# Editing a nanobody against a Uma2 family endonuclease

The target is a Uma2 family endonuclease from the Terrabacteria group, possibly a single domain of it.

Target sequence: MALLAPRADFYASGLPGAADVLLLVEVADRSARYDREVKLPRYRQAGIREVWLVDLEHDRLLAYRDPASDGYQVVQTVRRGETLTPLSFPDRPVAVSDILP

Starting nanobody, numbered sequentially along the chain: QVQLQESGGGLVQAGGSLRLSCAASGHTDSINAVGWFRQAPGKEREFVGAILWFDDGTSYADSVKDRFTISRDNAKNTVYLEMNNLKPEDTAVYYCAATTRSSFRIRRAYSYNYWGQGTQVTVSS

Structure prediction before any mutation:
């Protein structure tokens, strides 16, 4: 799931690129290692600024931020009872209990 | 409190291999990541690599990528640094470090709040 930046043409002129993605959310039931080892490097290489991994198996969220050539430089782990705030929406904290089943 | 103890350092010829261990004890449930850092004489401590505690995700410095591998033995609360194709430039004191903080910069030493005593690795030419 991707949250896209607004554009005046509503993407009529072309498909969204990495620069249009504000937040990408991956939900993993038992695929967290695959998502982290395979998908996350691809998102980093593309310059996706923020990725959330919803790890259902371990009942937590991970936020990866500040992409660089050797990986995402900032990692945040959060659990039930905590909040996670998207970089692009600093006034919109999300309760972890609202995301996890 | 978390305690970390490195082992496995020593003298090895260039091109050789060595495996370091970092045994964690105490409140290990609070660990979010373990990192390896190294410091050569007269140089600043530098990042080598790290592993996320709960999902085993790894990150490496460019200088050691493809030569070094970090792994974890969940049953023993032990993190390993497997070093292959060693070079004289890899000579340093190697430290393991842990962070219990929920948010951290994975490559920055200041993000790690528990440190081992270090183990010497010497690579002869």
């Amino acid at each position: 799931m991707a949250l896209l930046a607004p554009r005046a043409d509503f993407y009529a002129s072309g498909l969204p690129g990495a620069a249009d993605v504000l937040l990408l959310v991956e939900v993993a039931d038992r695929s967290a290692r695959y998502d982290r080892e395979v998908k996350l490097p691809r998102y980093r290489q593309a310059g996706i600024r923020e990725v959330w991994l919803v790890d259902l198996e371990h009942d937590r969220l991970l936020a990866y931020r500040d992409p660089a050539s050797d990986g995402y430089q900032v990692v945040q782990t959060v659990r039930r009872g905590e909040t996670l705030t998207p970089l692009s929406f600093p006034d919109r904290p999300v309760a972890v209990s609202d995301i996890l089943p | 409190q978390v305690q970390l103890q490195e082992s496995g350092g020593g003298l090895v010829q260039a091109g050789g291999s060595l495996r370091l261990s970092c045994a964690a004890s105490g409140h290990t449930d609070s660990i979010n990541a373990v990192g390896w850092f190294r410091q050569a004489p007269g140089k600043e401590r530098e990042f080598v690599g790290a592993i996320l505690w709960f999902d085993d995700g790894t990150s490496y410095a460019d200088s050691v990528k493809d030569r070094f591998t970090i792994s974890r033995d969940n049953a023993k609360n032990t993190v390993y640094l497997e070093m292959n194709n060693l070079k004289p430039e890899d000579t340093a004191v190697y430290y393991c470090a842990a962070t219990t903080r929920s948010s951290f910069r994975i490559r920055r030493a200041y993000s790690y709040n528990y440190w081992g005593q270090g183990t010497q690795v010497t690579v002869s030419s």

Every structure and outcome here comes from a computer prediction, and none from an experiment.

## CDR2 and its neighboring loops

What happens with F54→I in CDR2 and R105→G in CDR3? Computed binding goes down sharply. In the starting design, binder F54 rests against target R60, while binder R105 forms a salt bridge with target D66 and lies against V74. The mutant cannot be placed reliably on the target, so neither edit can be singled out. The start remains the working design.

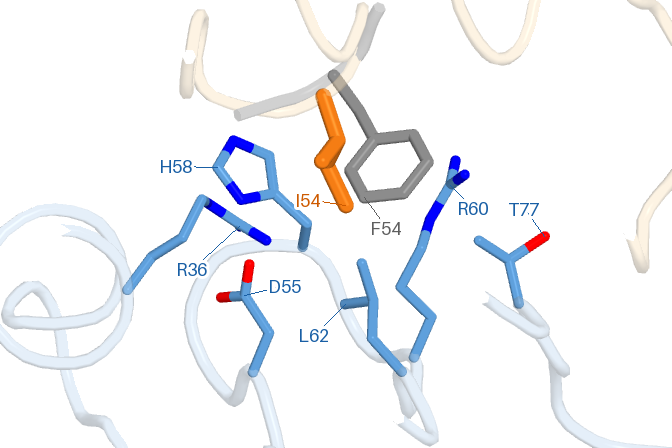
F54→I near target H58, R60 and L62, with the old side chain gray, the new one orange and target residues blue. Only one of the repeated predictions is pictured each time, with dashes for its possible hydrogen bonds; the text follows the consensus of the predictions, so the two can differ.

Does G57→A in CDR2 make a difference? Predicted binding is essentially unchanged, and the edit is not kept. Like glycine, alanine only grazes target R36, so a methyl group seems too small to reach anything useful.

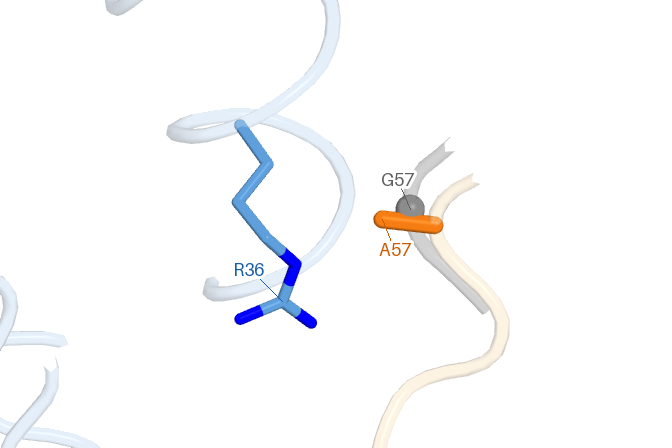
G57→A beside target R36.

How does G57→Y compare? Computed binding goes up. Where glycine only brushed target R36, tyrosine lies against target L40, in a helix, and Y64, in a strand, and hydrogen-bonds to the Y72 backbone. Its ring and hydroxyl probably suit this mix of nonpolar surface and polar backbone.

Elsewhere, binder D29 gains a backbone hydrogen bond to target R79, and binder S102 gains a bond to the target T77 backbone, although binder D55 now sits near the like charge of target D55. Y57 joins the working design.

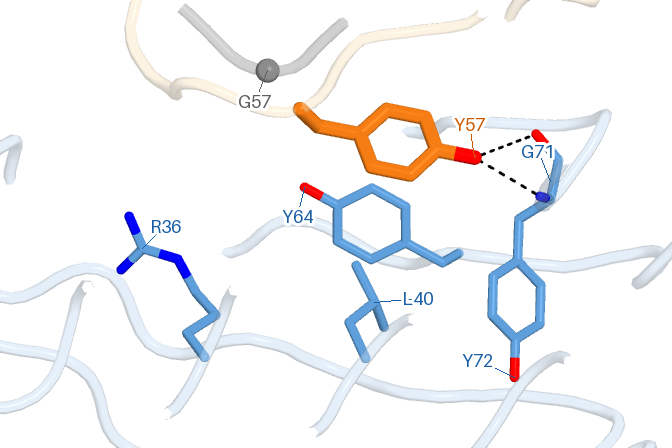
G57→Y among target R36, L40, Y64 and Y72.

What does D55→W in CDR2 do? It is strongly disfavored by the calculation. The binder's aspartate forms a salt bridge with target R36 and a hydrogen bond with Y64. Tryptophan gives up both to rest against target L53, D55 and L62, and the bonds that binder D29 and S102 had gained disappear. Pairing with R36 appears to be worth more than nonpolar bulk, even with a target acid nearby. D55 stays.

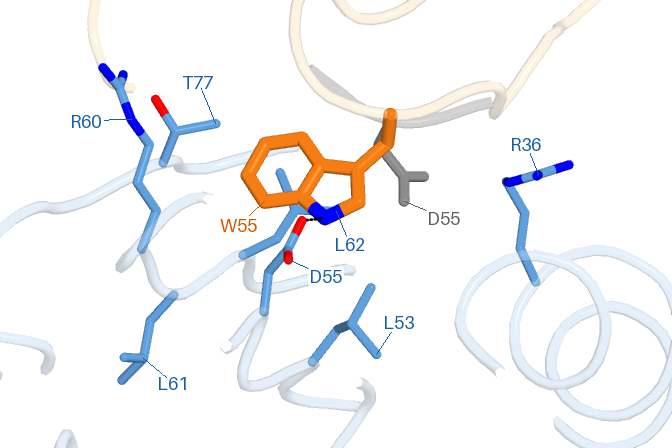
D55→W among target R36, L53, D55 and L62.

And F54→S? Predicted binding is weaker, so F54 stays. Serine keeps the backbone hydrogen bond to target H58 and still touches H58 and R60, although the side-chain bond from binder S102 to target T77 is lost. The local contacts do not explain the drop; perhaps a small polar group covers this surface less well.

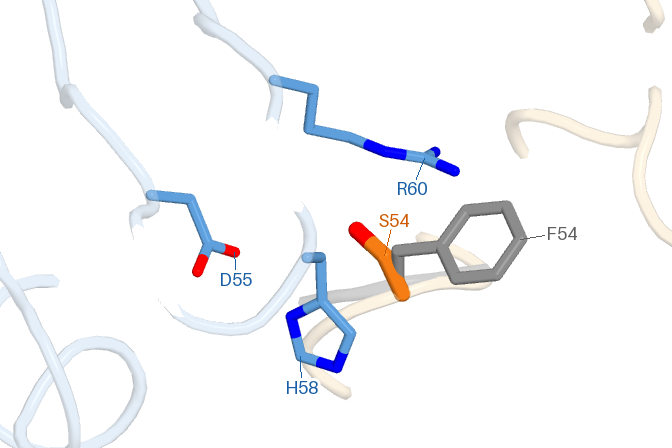
F54→S beside target D55, H58 and R60.

What comes of pairing N32→Y in CDR1 with F54→Y? The pair is predicted to be harmful and is set aside. Binder N32 hydrogen-bonds to target T77, whereas Y32 merely leans on it. Binder Y54 still contacts target R60, but leaves H58 and shifts its backbone hydrogen bond to R60. The bonds gained by binder D29 and S102 also go. Either edit could be responsible.

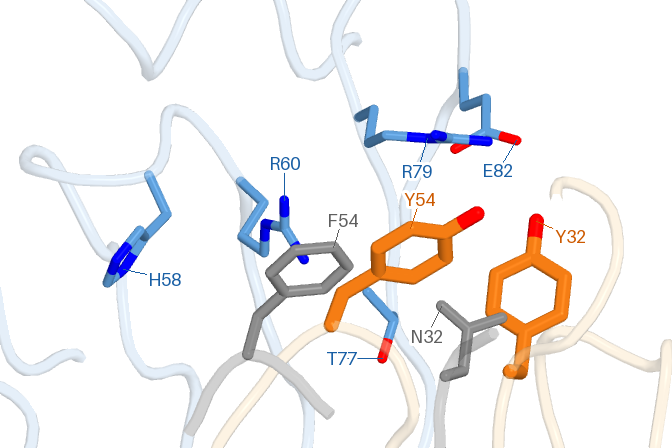
F54→Y and N32→Y near target H58, R60 and T77.

## CDR3 along the target strand

How do S103→P and R105→A fare together? Computed binding falls steeply, and no dependable complex emerges. In the working design, binder S103 touches target Q76, within a stretch of CDR3 that pairs backbone to backbone with the target strand from Q73 to T77. Proline could distort that stretch, and alanine cannot replace the salt bridge from binder R105 to target D66. Neither edit is kept.

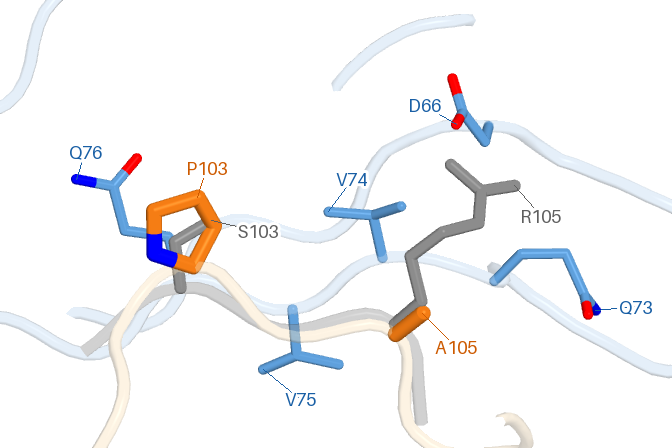
S103→P and R105→A near target D66, V74 and Q76.

What about S103→R with R105→P? Predicted binding is much weaker, and the pair is dropped. With no trustworthy placement, there are no new contacts to set against the old ones with target Q76, D66 and V74. An arginine at binder position 103 does not rescue this mutant, though proline may hide its effect by disturbing the paired backbone.

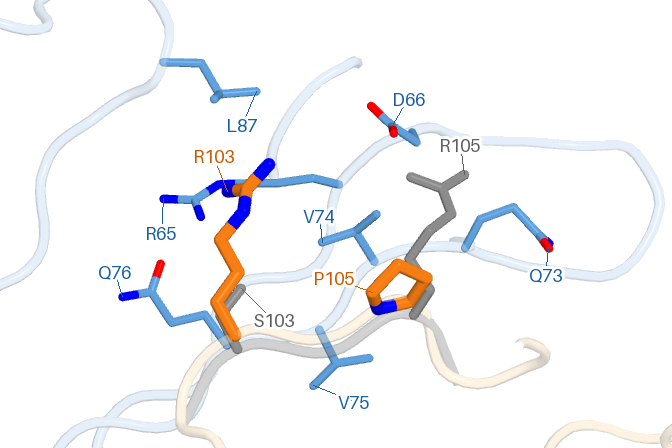
S103→R and R105→P near target R65, D66, V74 and Q76.

## CDR2 and CDR3 across the target sheet

What is the effect of F54→M and S59→G, both in CDR2? Computed binding goes down. Methionine keeps the backbone hydrogen bond to target H58 but loses the ring's packing against H58 and R60. Glycine gives up serine's faint contact with target D70. Binder Y57 picks up target R36, while the bonds gained by binder D29 and S102 vanish. Lost packing or a looser loop could be the cause, and the working design is unchanged.

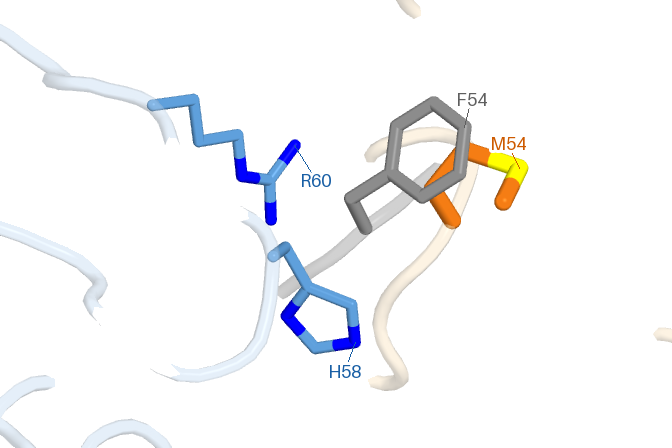
F54→M beside target H58 and R60.

How does the calculation treat D55→E with S103→Q? It favors the pair. Binder E55 keeps the salt bridge with target R36 and now reaches L53, though it loses the hydrogen bond to Y64 and remains near target D55. Where binder S103 touched only target Q76, Q103 also lies against V74 and hydrogen-bonds to R65. Longer side chains that stay polar plausibly suit both sites, but the credit cannot be divided. Both edits enter the working design alongside Y57.

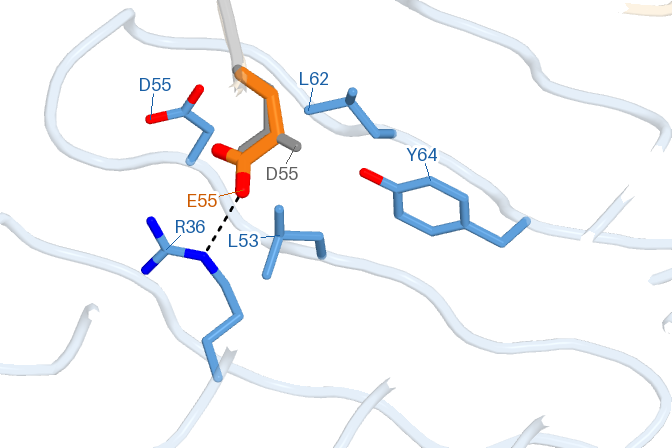
D55→E among target R36, L53, D55 and Y64.

What does F54→I do on its own? It is predicted to be harmless, with no clear gain, so F54 stays. Isoleucine loses the backbone hydrogen bond to target H58 but still nestles against H58 and R60. An aromatic ring therefore seems unnecessary. This also casts suspicion on R105→G in the first mutant, although that had a different background.

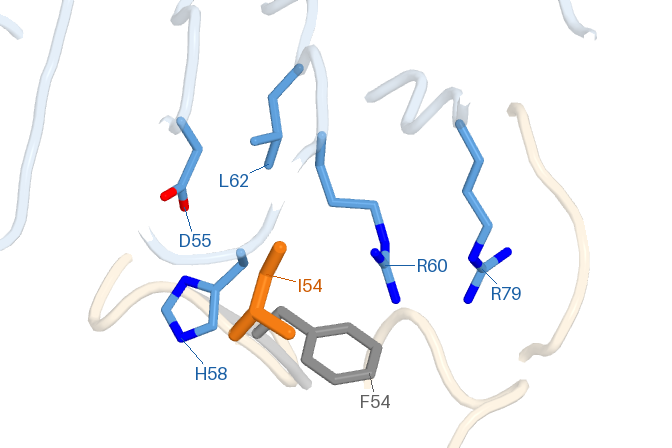
F54→I near target H58, R60 and L62.

## The rim and the strand pairing

Does S30→E in CDR1 change anything? Computed binding stays about level, and the edit is left out. Serine and glutamate both make only glancing contact with target R79. No salt bridge forms, so an opposite charge in the neighborhood is apparently not enough.

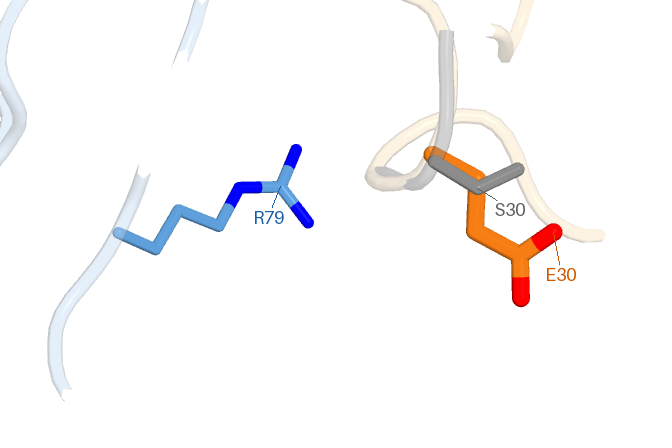
S30→E near target R79.

What follows from S102→P in CDR3? Predicted binding is weaker. Binder S102 holds target T77 through both its backbone and its side chain. Proline keeps the backbone pairing but has no hydroxyl for the side-chain bond. That loss is a likely cause, though proline's rigidity may contribute. S102 is retained.

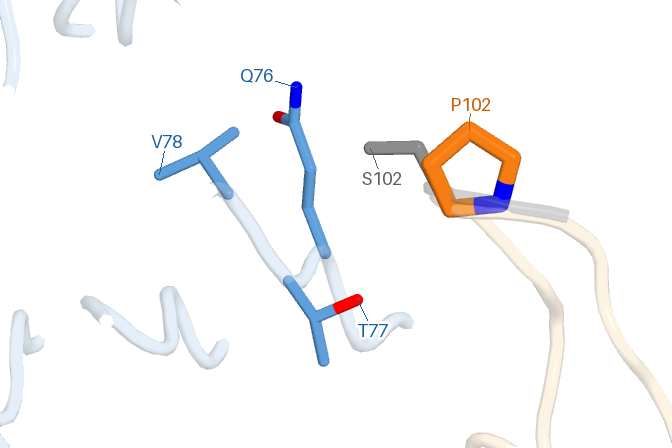
S102→P beside target Q76, T77 and V78.

And Y57→R together with S102→A? The pair is predicted to be very harmful and is discarded. Arginine still lies against target L40 and Y64 but lacks tyrosine's bond to the Y72 backbone. Alanine keeps the backbone pairing with target T77 but lacks serine's side-chain bond. Binder D29 and N32 also release target R79 and T77, while binder D56 is no longer near the like charge of target E37. Each edit removes a hydroxyl, and either loss may matter.

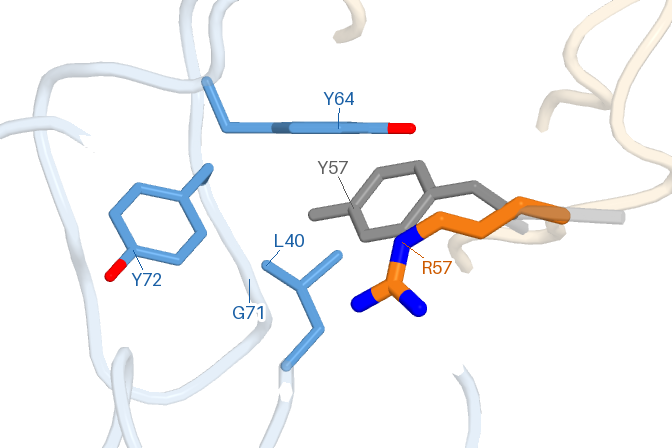
Y57→R among target L40, Y64 and Y72.

## Charged contacts of CDR2 and CDR3

What happens with E55→T? Computed binding drops a long way, so E55 stays. Threonine touches target R36 and L62, but glutamate's salt bridge to R36 and contact with L53 are gone, and binder N32 leaves target T77. Escaping the like charge of target D55 does not compensate. Both neutral residues tried here, large and small, do badly, which suggests that the negative charge is what counts.

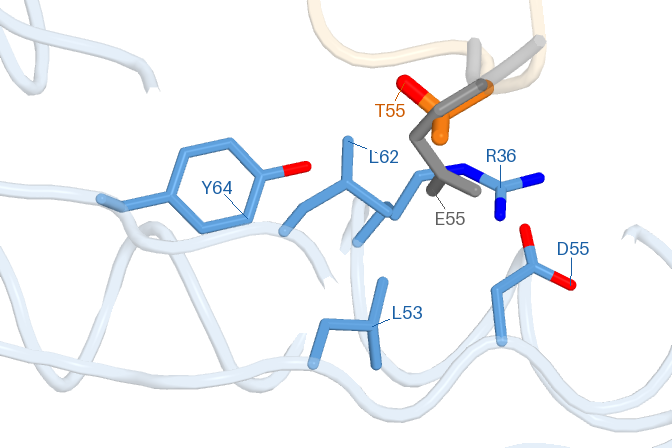
E55→T among target R36, L53, D55 and L62.

How does F54→I fare alongside R105→S? The calculation strongly disfavors the pair, and it is not adopted. Binder S105 only skims target Q73 and V74, with no salt bridge to D66. Binder I54 touches target H58 but loses the hydrogen bond there and the contact with R60. Binder E55 shifts from target L53 toward R36 and L62, binder R107 settles against target Q73, and the CDR1 contacts with R79 and T77 go. Since F54→I alone is neutral in this same design, R105→S is the likely cause.

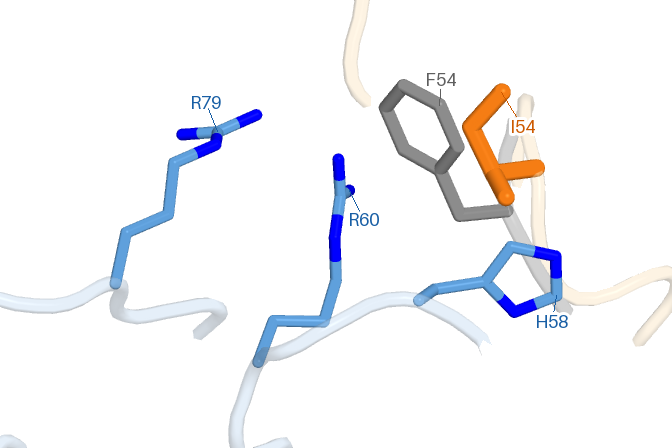
F54→I near target H58, R60 and R79.

What about S102→Y with R105→S? Predicted binding is far weaker, and the mutant finds no convincing position on the target. The edits remove the serine that bonds to target T77 and the arginine that pairs with target D66. Tyrosine might also crowd the strand, but its effect cannot be separated. Neither edit carries forward.

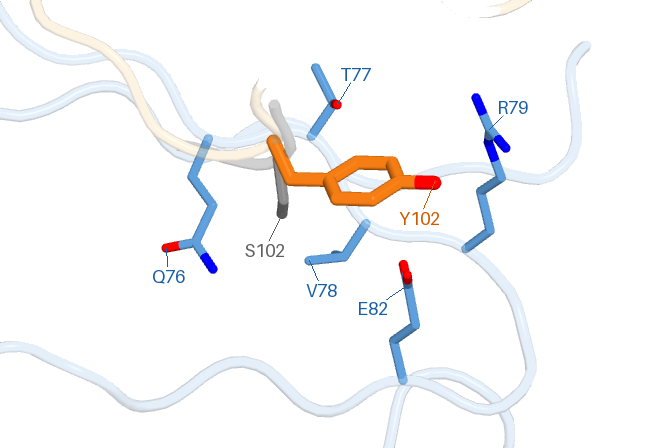
S102→Y near target Q76, T77 and R79.

What do F54→D and S59→N bring? Computed binding goes down markedly, and both are passed over. Aspartate trades phenylalanine's packing on target H58 and R60, and its bond to H58, for a backbone hydrogen bond to R60. Asparagine turns serine's faint contact with target D70 into a bond to its backbone. Binder E55 gains a salt bridge with target R60 but leaves L53, and the CDR1 contacts with R79 and T77 disappear. The new polar bonds may not repay the lost packing, though neither edit is tested alone.

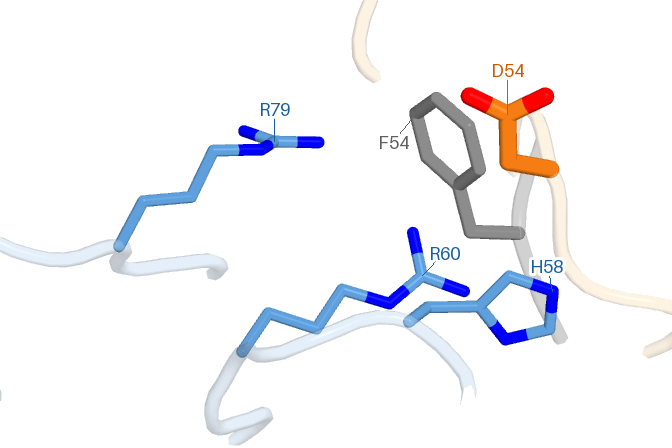
F54→D near target H58, R60 and R79.

## What this target wants

The best design overall carries D55→E, G57→Y and S103→Q. Its predicted binding is much stronger than that of the start, and its modelled interface is moderately confident.

Final sequence: QVQLQESGGGLVQAGGSLRLSCAASGHTDSINAVGWFRQAPGKEREFVGAILWFEDYTSYADSVKDRFTISRDNAKNTVYLEMNNLKPEDTAVYYCAATTRSQFRIRRAYSYNYWGQGTQVTVSS

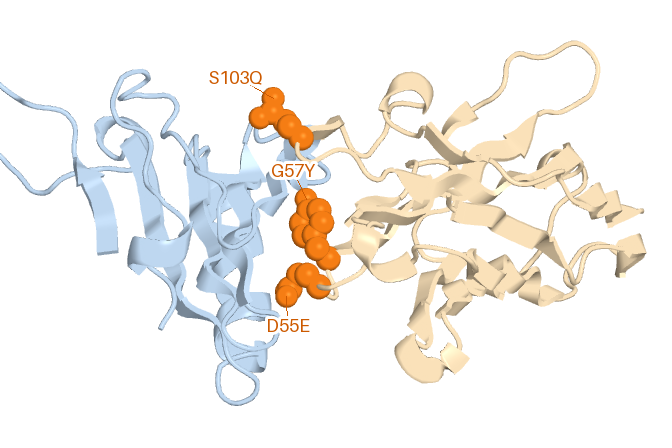
The whole final complex, with the target pale blue, the binder pale orange and the side chains that differ from the start as orange spheres.

The predictions favor a CDR3 that pairs with the target strand, with binder S102, F104 and I106 bonding through their backbones to target T77, V75 and Q73. Serine at 102 adds a side-chain bond, and arginine at 105 reaches target D66 and V74. Every mutant lacking that arginine does far worse, though each carries a second edit. Glutamine at 103 reaches target R65, but is favored only as part of a pair with E55. Binder R107 also forms a salt bridge with target D70, whose importance is untested.

In CDR2, the predictions favor an acid at 55 facing target R36, and tyrosine at 57 to cover target L40 and Y64 and bond to the Y72 backbone. Position 54 accepts phenylalanine or isoleucine against target H58 and R60.

The calculations argue against neutral residues at binder position 55, serine at 54, proline at 102 and replacing R105. They show no reward for alanine in place of glycine at 57, or for an acid at 30 that only grazes the target.